Target, the N-terminal domain-containing PadR transcription regulator from Candidatus Bathyarchaeota: MENKFVRQIRRRLVKNFLDTIFLSELKKNQPQSAYALMNLVHRKFGFLISAGTVYALLYSMERKELVKGEISENKRIYRLTKKGKETIDIILKTKEEILQYAKTVF

Starting binder, a nanobody numbered sequentially along its chain: QVQLVESGGGLVQAGGSLRLSCAASGSTFSRYDFGWYRQAPGKERELVAAIDNRDDEAYYADSVKGRFTISRDNAKNTVYLQMNSLKPEDTAVYYCAAMRFEENSEYWGQGTQVTVSS

Co-folded model of the target and the binder:
């Protein structure tokens, strides 16, 4: 943790793109439980997050038909829907455009 | 609005145990997720254990799984890190942190030194 300002920018990015981060992770490795996705945040980004925050986001993503939850072995697991897969594929395809735009902003 | 004070650090031989405590004061303790981070000389601060504010689900870094246990006592406003089977590579300053991800809030203690000699 080198610079406080950089750390704050990193947290803002993770927070504002957390739905995209979850879609990307599910594309690589599905199904996943809410706790597995919560621990992705801990492991990959080093930020603390509650199960309640993750459940609220997954509920929102389910209402947008991006993911689907189901019960397996007494826990709720999530998979991408067809719409969810198409959405993350588009986002990943435009990633280089997004990076080039960020260079013009600052 | 949240003050965190770590205690319980010290010098211990490899294979030994320590229990760290993080006393929180100020704002409502139960709102926050808590974690223990560590920073060894010349290294980045890393998250080693975390406990959330709802289900008390714990996260552990691979390097400490099975040896460290995080817990929280809401009645005492205290978070603990039980460290067993300590290794020289666990030597670091250990920091307690409290965060609410949705509010971009984070609070840190001053740290407590843990030194594990071989």
């Amino acid at each position: 943790m080198e610079n406080k300002f950089v750390r704050q920018i990193r947290r803002r990015l993770v927070k504002n793109f957390l739905d995209t981060i979850f879609l990307s992770e599910l594309k690589k490795n599905q199904p996943q439980s809410a706790y597995a996705l919560m621990n992705l945040v801990h492991r990959k980004f080093g930020f603390l997050i509650s199960a309640g925050t993750v459940y609220a986001l997954l509920y929102s993503m389910e209402r947008k038909e991006l993911v689907k939850g189901e019960i397996s072995e007494n826990k709720r697991i999530y998979r991408l829907t067809k719409k969810g897969k198409e959405t993350i594929d588009i986002i990943l395809k435009t990633k280089e455009e997004i990076l080039q735009y960020a260079k013009t902003v600052f | 609005q949240v003050q965190l004070v770590e205690s319980g650090g010290g010098l211990v031989q490899a294979g030994g145990s320590l229990r760290l405590s993080c006393a929180a004061s100020g704002s409502t303790f139960s709102r926050y997720d808590f974690g223990w981070y560590r920073q060894a000389p010349g290294k980045e601060r890393e998250l080693v254990a975390a406990i959330d504010n709802r289900d008390d689900e714990a996260y552990y870094a691979d390097s400490v799984k099975g040896r460290f246990t995080i817990s929280r006592d809401n009645a005492k406003n205290t978070v603990y890190l039980q460290m067993n089977s300590l290794k020289p590579e666990d030597t670091a300053v250990y920091y307690c942190a409290a965060m609410r991800f949705e509010e971009n809030s984070e609070y840190w203690g001053q740290g407590t030194q843990v030194t594990v000699s071989s």

The site combines a basic helix bearing Arg7, Arg11 and Lys15, a largely hydrophobic loop from Gly46 to Ser50, and a helix bearing Tyr35 and His42. The binder's CDR3 meets the basic helix and the loop, while CDR2 reaches toward Tyr35 and His42. Every structure and binding outcome here is computed, not measured. Each trial mutates the parent, the best design so far.

## Trial 1: E106W

Which direction does binding move with E106W?

Prediction: Sharply downward.

In the parent, CDR3's Glu106 forms salt bridges with the target's Arg7 and Arg11. Tryptophan adds bulk and removes the charge that probably suits these arginines. The variant has no reliable pose.

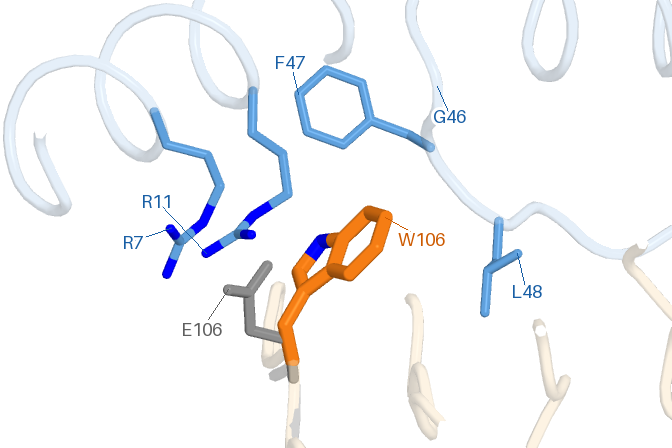
E106W, overlaid on the parent's pose near Arg7 and Arg11, with the old side chain gray, the new orange and target residues blue. These views use one predicted model apiece and draw its polar contacts as dashes; some don't hold up in repeat predictions, and the text doesn't count them.

## Trial 2: D52L and E106D

How do D52L and E106D change affinity for the target?

Prediction: They probably lower it greatly.

CDR2's Asp52 rests against the target's Ser50 and hydrogen-bonds to the Ala51 backbone. Leucine cannot make that bond, while aspartate shortens the acid at 106. The complex becomes uncertain, and either mutation could be responsible.

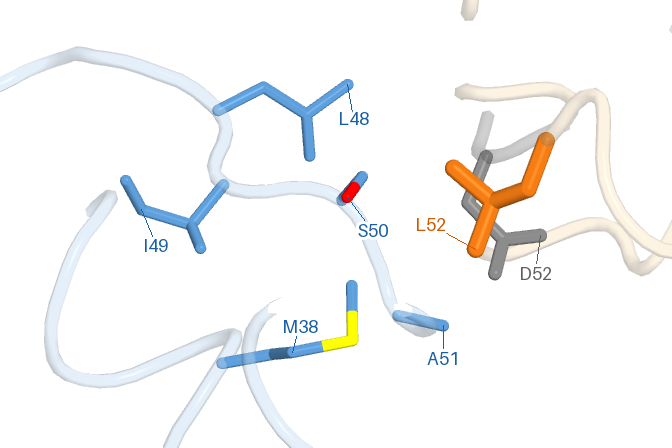
D52L beside the target's Ser50 and Ala51.

## Trial 3: F101P

Does F101P strengthen binding to the target?

Prediction: No, binding gets much weaker.

CDR3's Phe101 lies against the target's Val14, Lys15, Leu18, Phe47 and Ile49. Proline offers far less hydrophobic surface and constrains the backbone, either of which could explain why no convincing complex emerges.

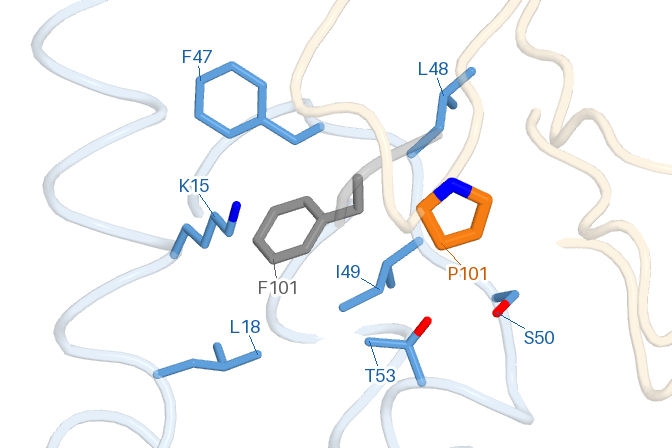
F101P on the parent's pose, near the target's Leu18, Phe47 and Ile49.

## Trial 4: D52K and N104E

Is the D52K, N104E variant a tighter or looser binder than the parent?

Prediction: Far looser.

Lysine replaces the binder's Asp52 with a long cation that cannot accept a backbone hydrogen bond. In CDR3, Asn104 hydrogen-bonds to the target's Arg11. Glutamate might suit that arginine, but the pair leaves no dependable pose and their effects cannot be separated.

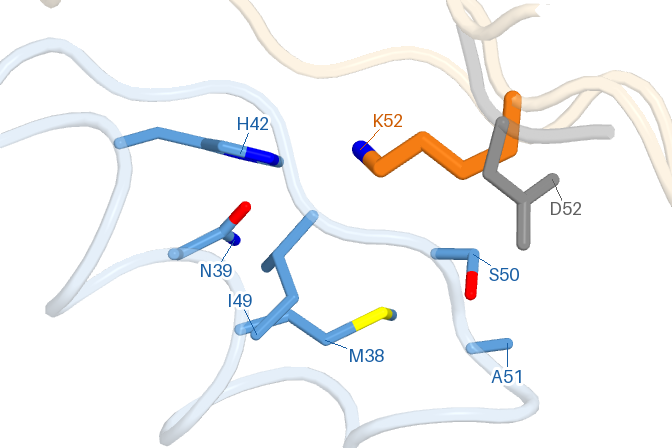
D52K near the target's Met38, Ser50 and Ala51.

## Trial 5: F101M and E106L

Do F101M and E106L strengthen or weaken the complex?

Prediction: They weaken it greatly.

Methionine keeps binder position 101 hydrophobic but gives up the flat ring, and leucine cannot form Glu106's salt bridges. Either change may account for the unsettled pose.

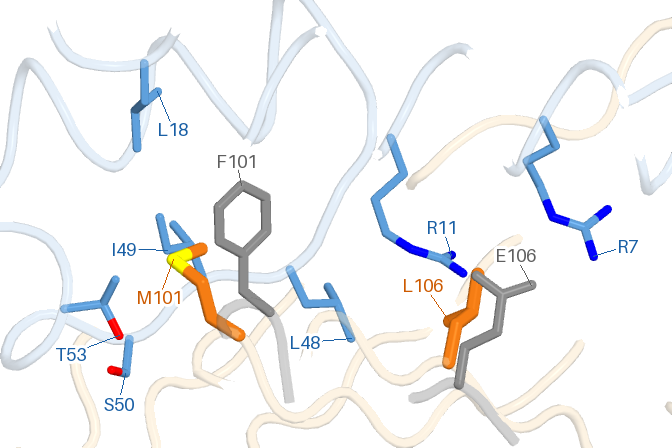
F101M and E106L on the parent's pose, with the target's Arg7, Arg11 and Leu18.

## Trial 6: E106D

Does E106D alone enhance binding?

Prediction: No, it reduces binding severely.

Aspartate preserves the charge but is one carbon shorter, and no trustworthy pose results. Reaching the target's Arg7 and Arg11 seems to require glutamate's length too.

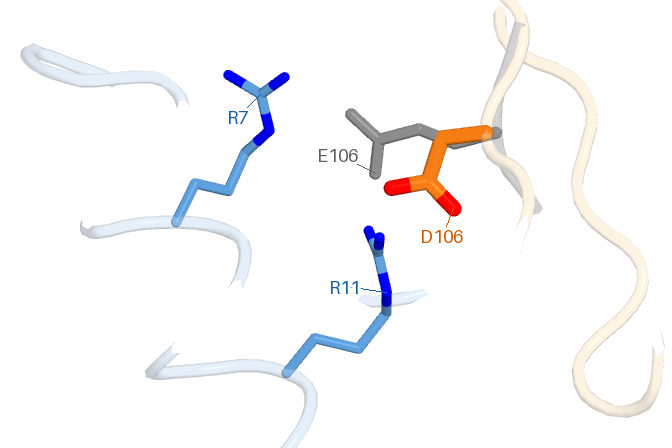
E106D on the parent's pose, beside the target's Arg7 and Arg11.

## Trial 7: G35Y

Which way does binding move with G35Y?

Prediction: Steeply downward.

Gly35, in the binder's CDR1, only grazes the target's Leu48. The tyrosine variant finds no clear placement, suggesting that glycine leaves room the target's loop needs.

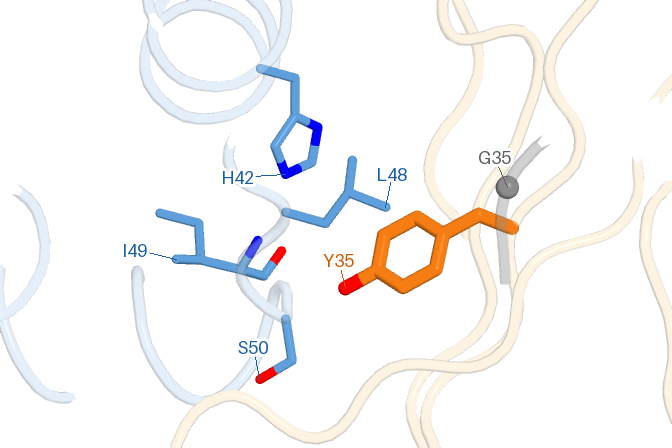
G35Y near the target's His42 and Leu48.

## Trial 8: G35I and M99K

How do G35I and M99K change affinity?

Prediction: They probably cut it sharply.

The binder's Gly35 and CDR3 Met99 both border the target's Leu48. Isoleucine may crowd that leucine, while lysine brings positive charge toward an already basic site. With the pose unresolved, neither can be singled out.

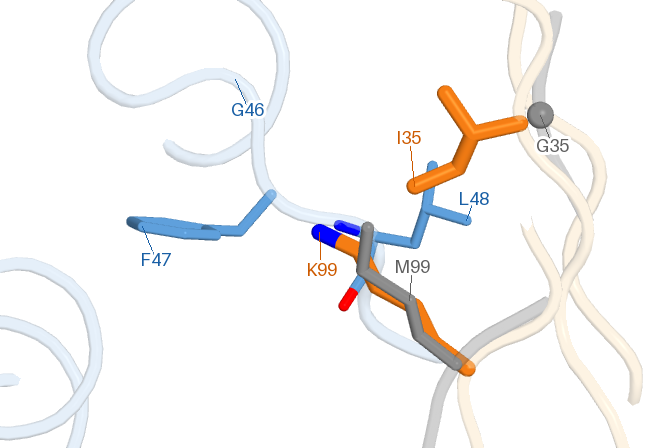
G35I and M99K on the parent's pose, near the target's Phe47 and Leu48.

## Trial 9: E57N

Does E57N strengthen binding?

Prediction: Yes, it strengthens binding.

CDR2's Glu57 leans on the target's Tyr35, whereas the shorter, neutral asparagine just brushes Met38 and Ala51. The binder's Trp108 also leaves the target's Met1. These contacts do not explain the gain, though shedding an unpaired charge may help. E57N is carried into the new parent.

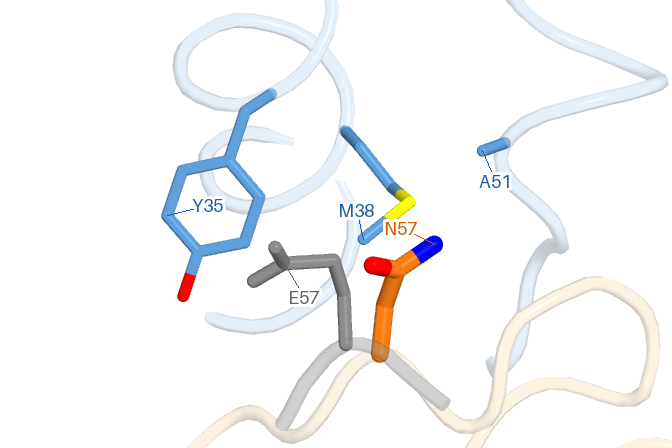
E57N with the target's Tyr35, Met38 and Ala51.

## Trial 10: N104H

Is the N104H variant tighter or looser than the parent?

Prediction: Much looser.

The parent's Asn104 now only skims the target's Arg11, Arg12 and Lys15. Histidine settles against Arg12, the binder's Asn57 meets the target's Met38, and its Glu103 backbone bonds to Arg11. These added contacts leave the loss unexplained.

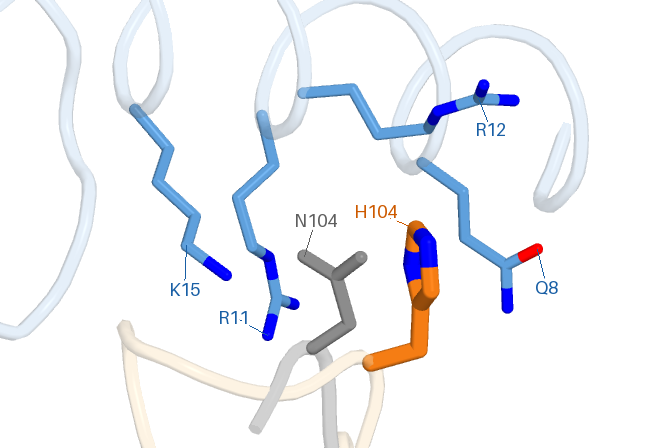
N104H beside the target's Arg11, Arg12 and Lys15.

## Trial 11: G35Y

Does G35Y strengthen or weaken the complex now that Asn57 is present?

Prediction: It weakens it greatly.

The binder's Gly35 still sits at the edge of the target's Leu48, and tyrosine again leaves the pose in doubt. Crowding remains the likely reason.

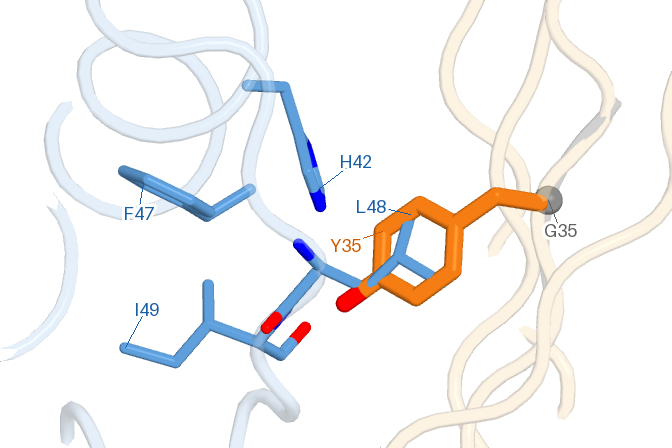
G35Y on the parent's pose, near the target's Leu48 and Ile49.

## Trial 12: N104Y

Does N104Y enhance binding?

Prediction: No, binding is essentially unaltered.

Unlike the lightly engaged asparagine, tyrosine lies along the target's Arg11, Arg12 and Lys15 and hydrogen-bonds to Lys15 and Asn16. The binder's Phe101 gains a backbone bond to Arg11, while its Glu102 loses one to Lys15. Gains and losses may cancel, and the parent stays. Bulk alone evidently cannot explain histidine's result.

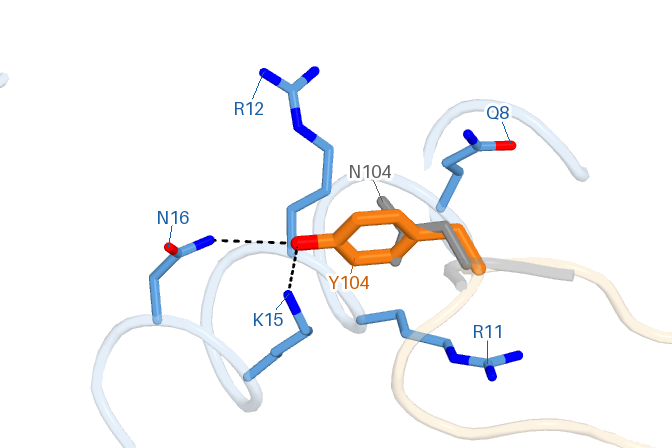
N104Y with the target's Arg11, Arg12, Lys15 and Asn16.

## Trial 13: N53G and R54L

Which direction does binding move with N53G and R54L?

Prediction: Far downward.

In CDR2, Asn53 lightly touches the target's Ser50, and Arg54 skirts Ala51, Gly52 and Tyr55. Such faint contacts hardly explain the loss of a reliable pose. Glycine's flexibility or leucine's hydrophobicity might disturb the loop.

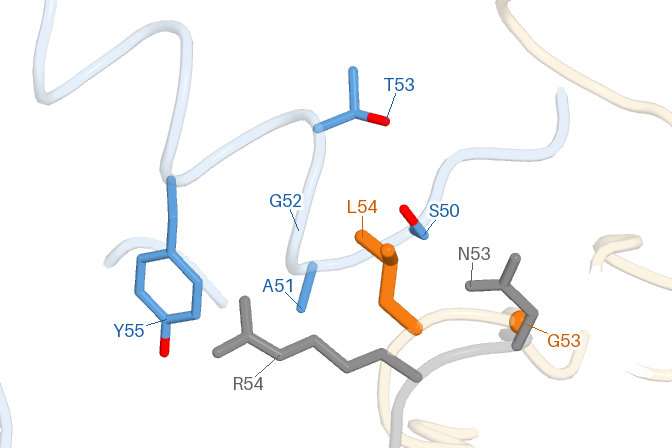
N53G and R54L on the parent's pose, near the target's Ser50, Gly52 and Tyr55.

## Trial 14: D52G

How does D52G change affinity?

Prediction: It probably lowers it greatly.

Glycine removes the side chain that meets the target's Ser50 and bonds to the Ala51 backbone, and no firm pose remains. This isolated mutation suggests that the binder's Asp52 is an anchor, consistent with the leucine and lysine variants.

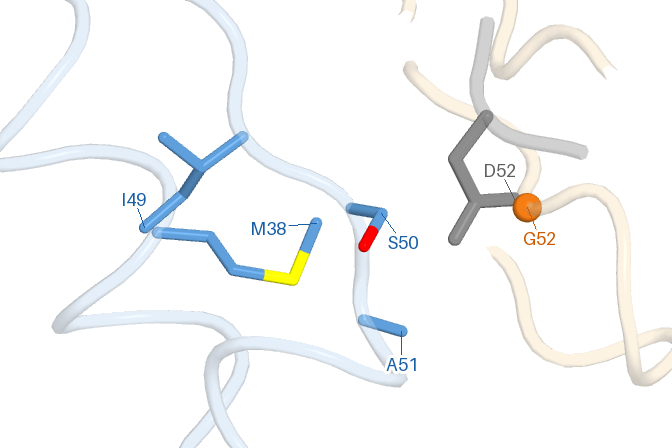
D52G beside the target's Ser50 and Ala51.

## Trial 15: Y59S and M99D

Do Y59S and M99D strengthen binding?

Prediction: Yes, they strengthen it.

CDR2's Tyr59 covers the target's Asn39, His42 and Arg43; serine instead hydrogen-bonds to His42. The binder's Met99 lies against the target's Arg11 and Leu48; aspartate keeps the Leu48 contact and forms a salt bridge with Arg11, which Glu106 gives up.

Elsewhere, the binder's Phe101 and Glu103 backbones gain bonds to Arg11, its Tyr37 trades packing on Leu48 for a hydrogen bond to Arg7, and its Glu102 loses packing on Thr53. Better polar pairing plausibly explains the gain, though neither mutation is tested alone. Both are carried forward.

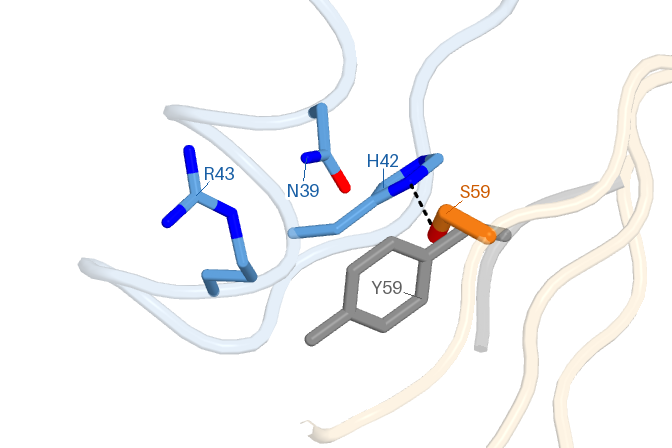
Y59S with the target's Asn39, His42 and Arg43.

## Trial 16: A50M and E103F

Is the A50M, E103F variant tighter or looser than the parent?

Prediction: Far looser.

CDR2's Ala50 touches the target's His42, and methionine extends to Leu48, Ile49 and Ser50 as well. Phenylalanine keeps CDR3 position 103's backbone bond to Arg11 but removes an acid near the basic helix. The binder's Tyr37 regains Leu48, but its Asp52 loses the Ala51 bond, Leu47 leaves Gly46 and Asn57 leaves Tyr35. Methionine may wedge the surfaces apart, although the lost charge could also matter.

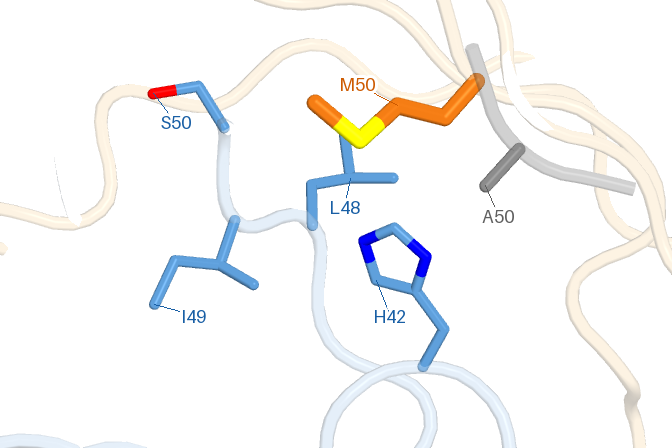
A50M among the target's His42, Leu48, Ile49 and Ser50.

## Trial 17: G35K and R100F

Do G35K and R100F strengthen or weaken the complex?

Prediction: They weaken it severely.

Lysine puts bulk and charge beside the target's Leu48. CDR3's Arg100 bonds to the target's Arg11 through its backbone, which phenylalanine could in principle preserve. No credible pose emerges, fitting earlier results at position 35 without clearing R100F.

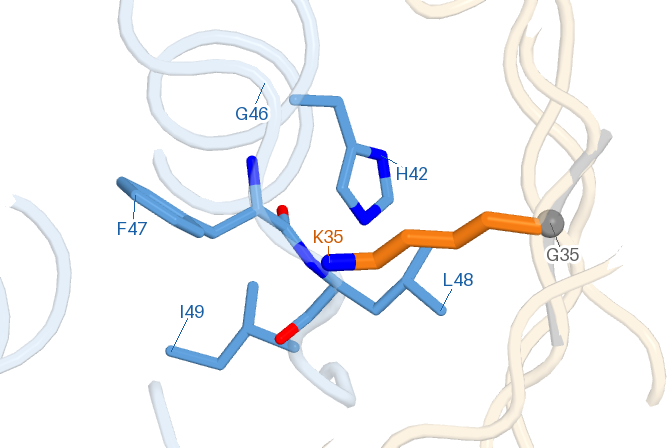
G35K on the parent's pose, near the target's Phe47 and Leu48.

## Trial 18: F101P

Does F101P enhance binding in the current parent?

Prediction: No, it reduces binding drastically.

The binder's Phe101 now also touches the target's Leu48 and makes a backbone bond to Arg11. Proline again gives no dependable complex, probably because it removes the aromatic ring and restricts CDR3.

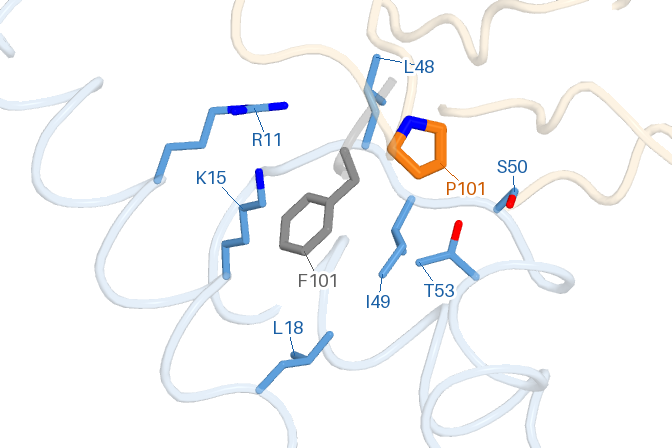
F101P on the parent's pose, near the target's Arg11, Leu18 and Ile49.

## The resulting design

The best design carries E57N, Y59S and M99D. It is predicted to bind better than the start, with a confidently modelled interface.

Its sequence: QVQLVESGGGLVQAGGSLRLSCAASGSTFSRYDFGWYRQAPGKERELVAAIDNRDDNASYADSVKGRFTISRDNAKNTVYLQMNSLKPEDTAVYYCAADRFEENSEYWGQGTQVTVSS

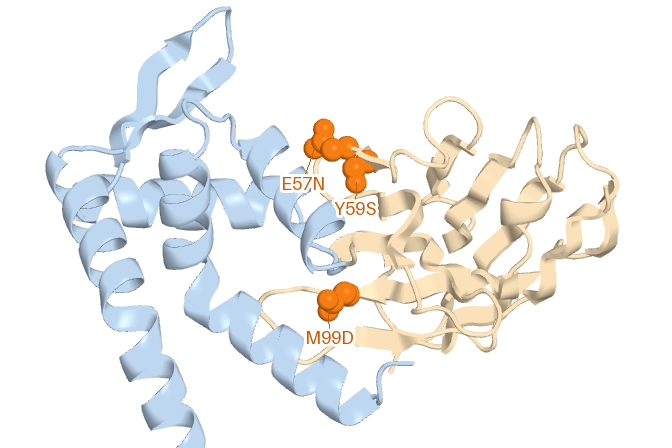
The final complex, with the target pale blue, the binder pale orange and the mutated side chains as orange spheres.

## What this target wants

The predictions favor phenylalanine at binder position 101, filling the target's hydrophobic patch around Val14, Leu18, Phe47 and Ile49. They favor well-placed acids: full-length Glu106 for the target's Arg7, and Asp52 for its Ala51 backbone. Asp99 facing Arg11 and Ser59 facing His42 are favored as a pair, and neutral asparagine is preferred to glutamate at 57.

They disfavor proline at 101, shortening or replacing the acid at 106, and stripping the side chain from 52. Position 35 appears best left as glycine and, less certainly, 50 as alanine. Position 104 accepts asparagine or tyrosine but not histidine. Extra contacts alone do not improve predicted binding: this target seems to reward matched charge and reach, with space left for its Leu48 loop.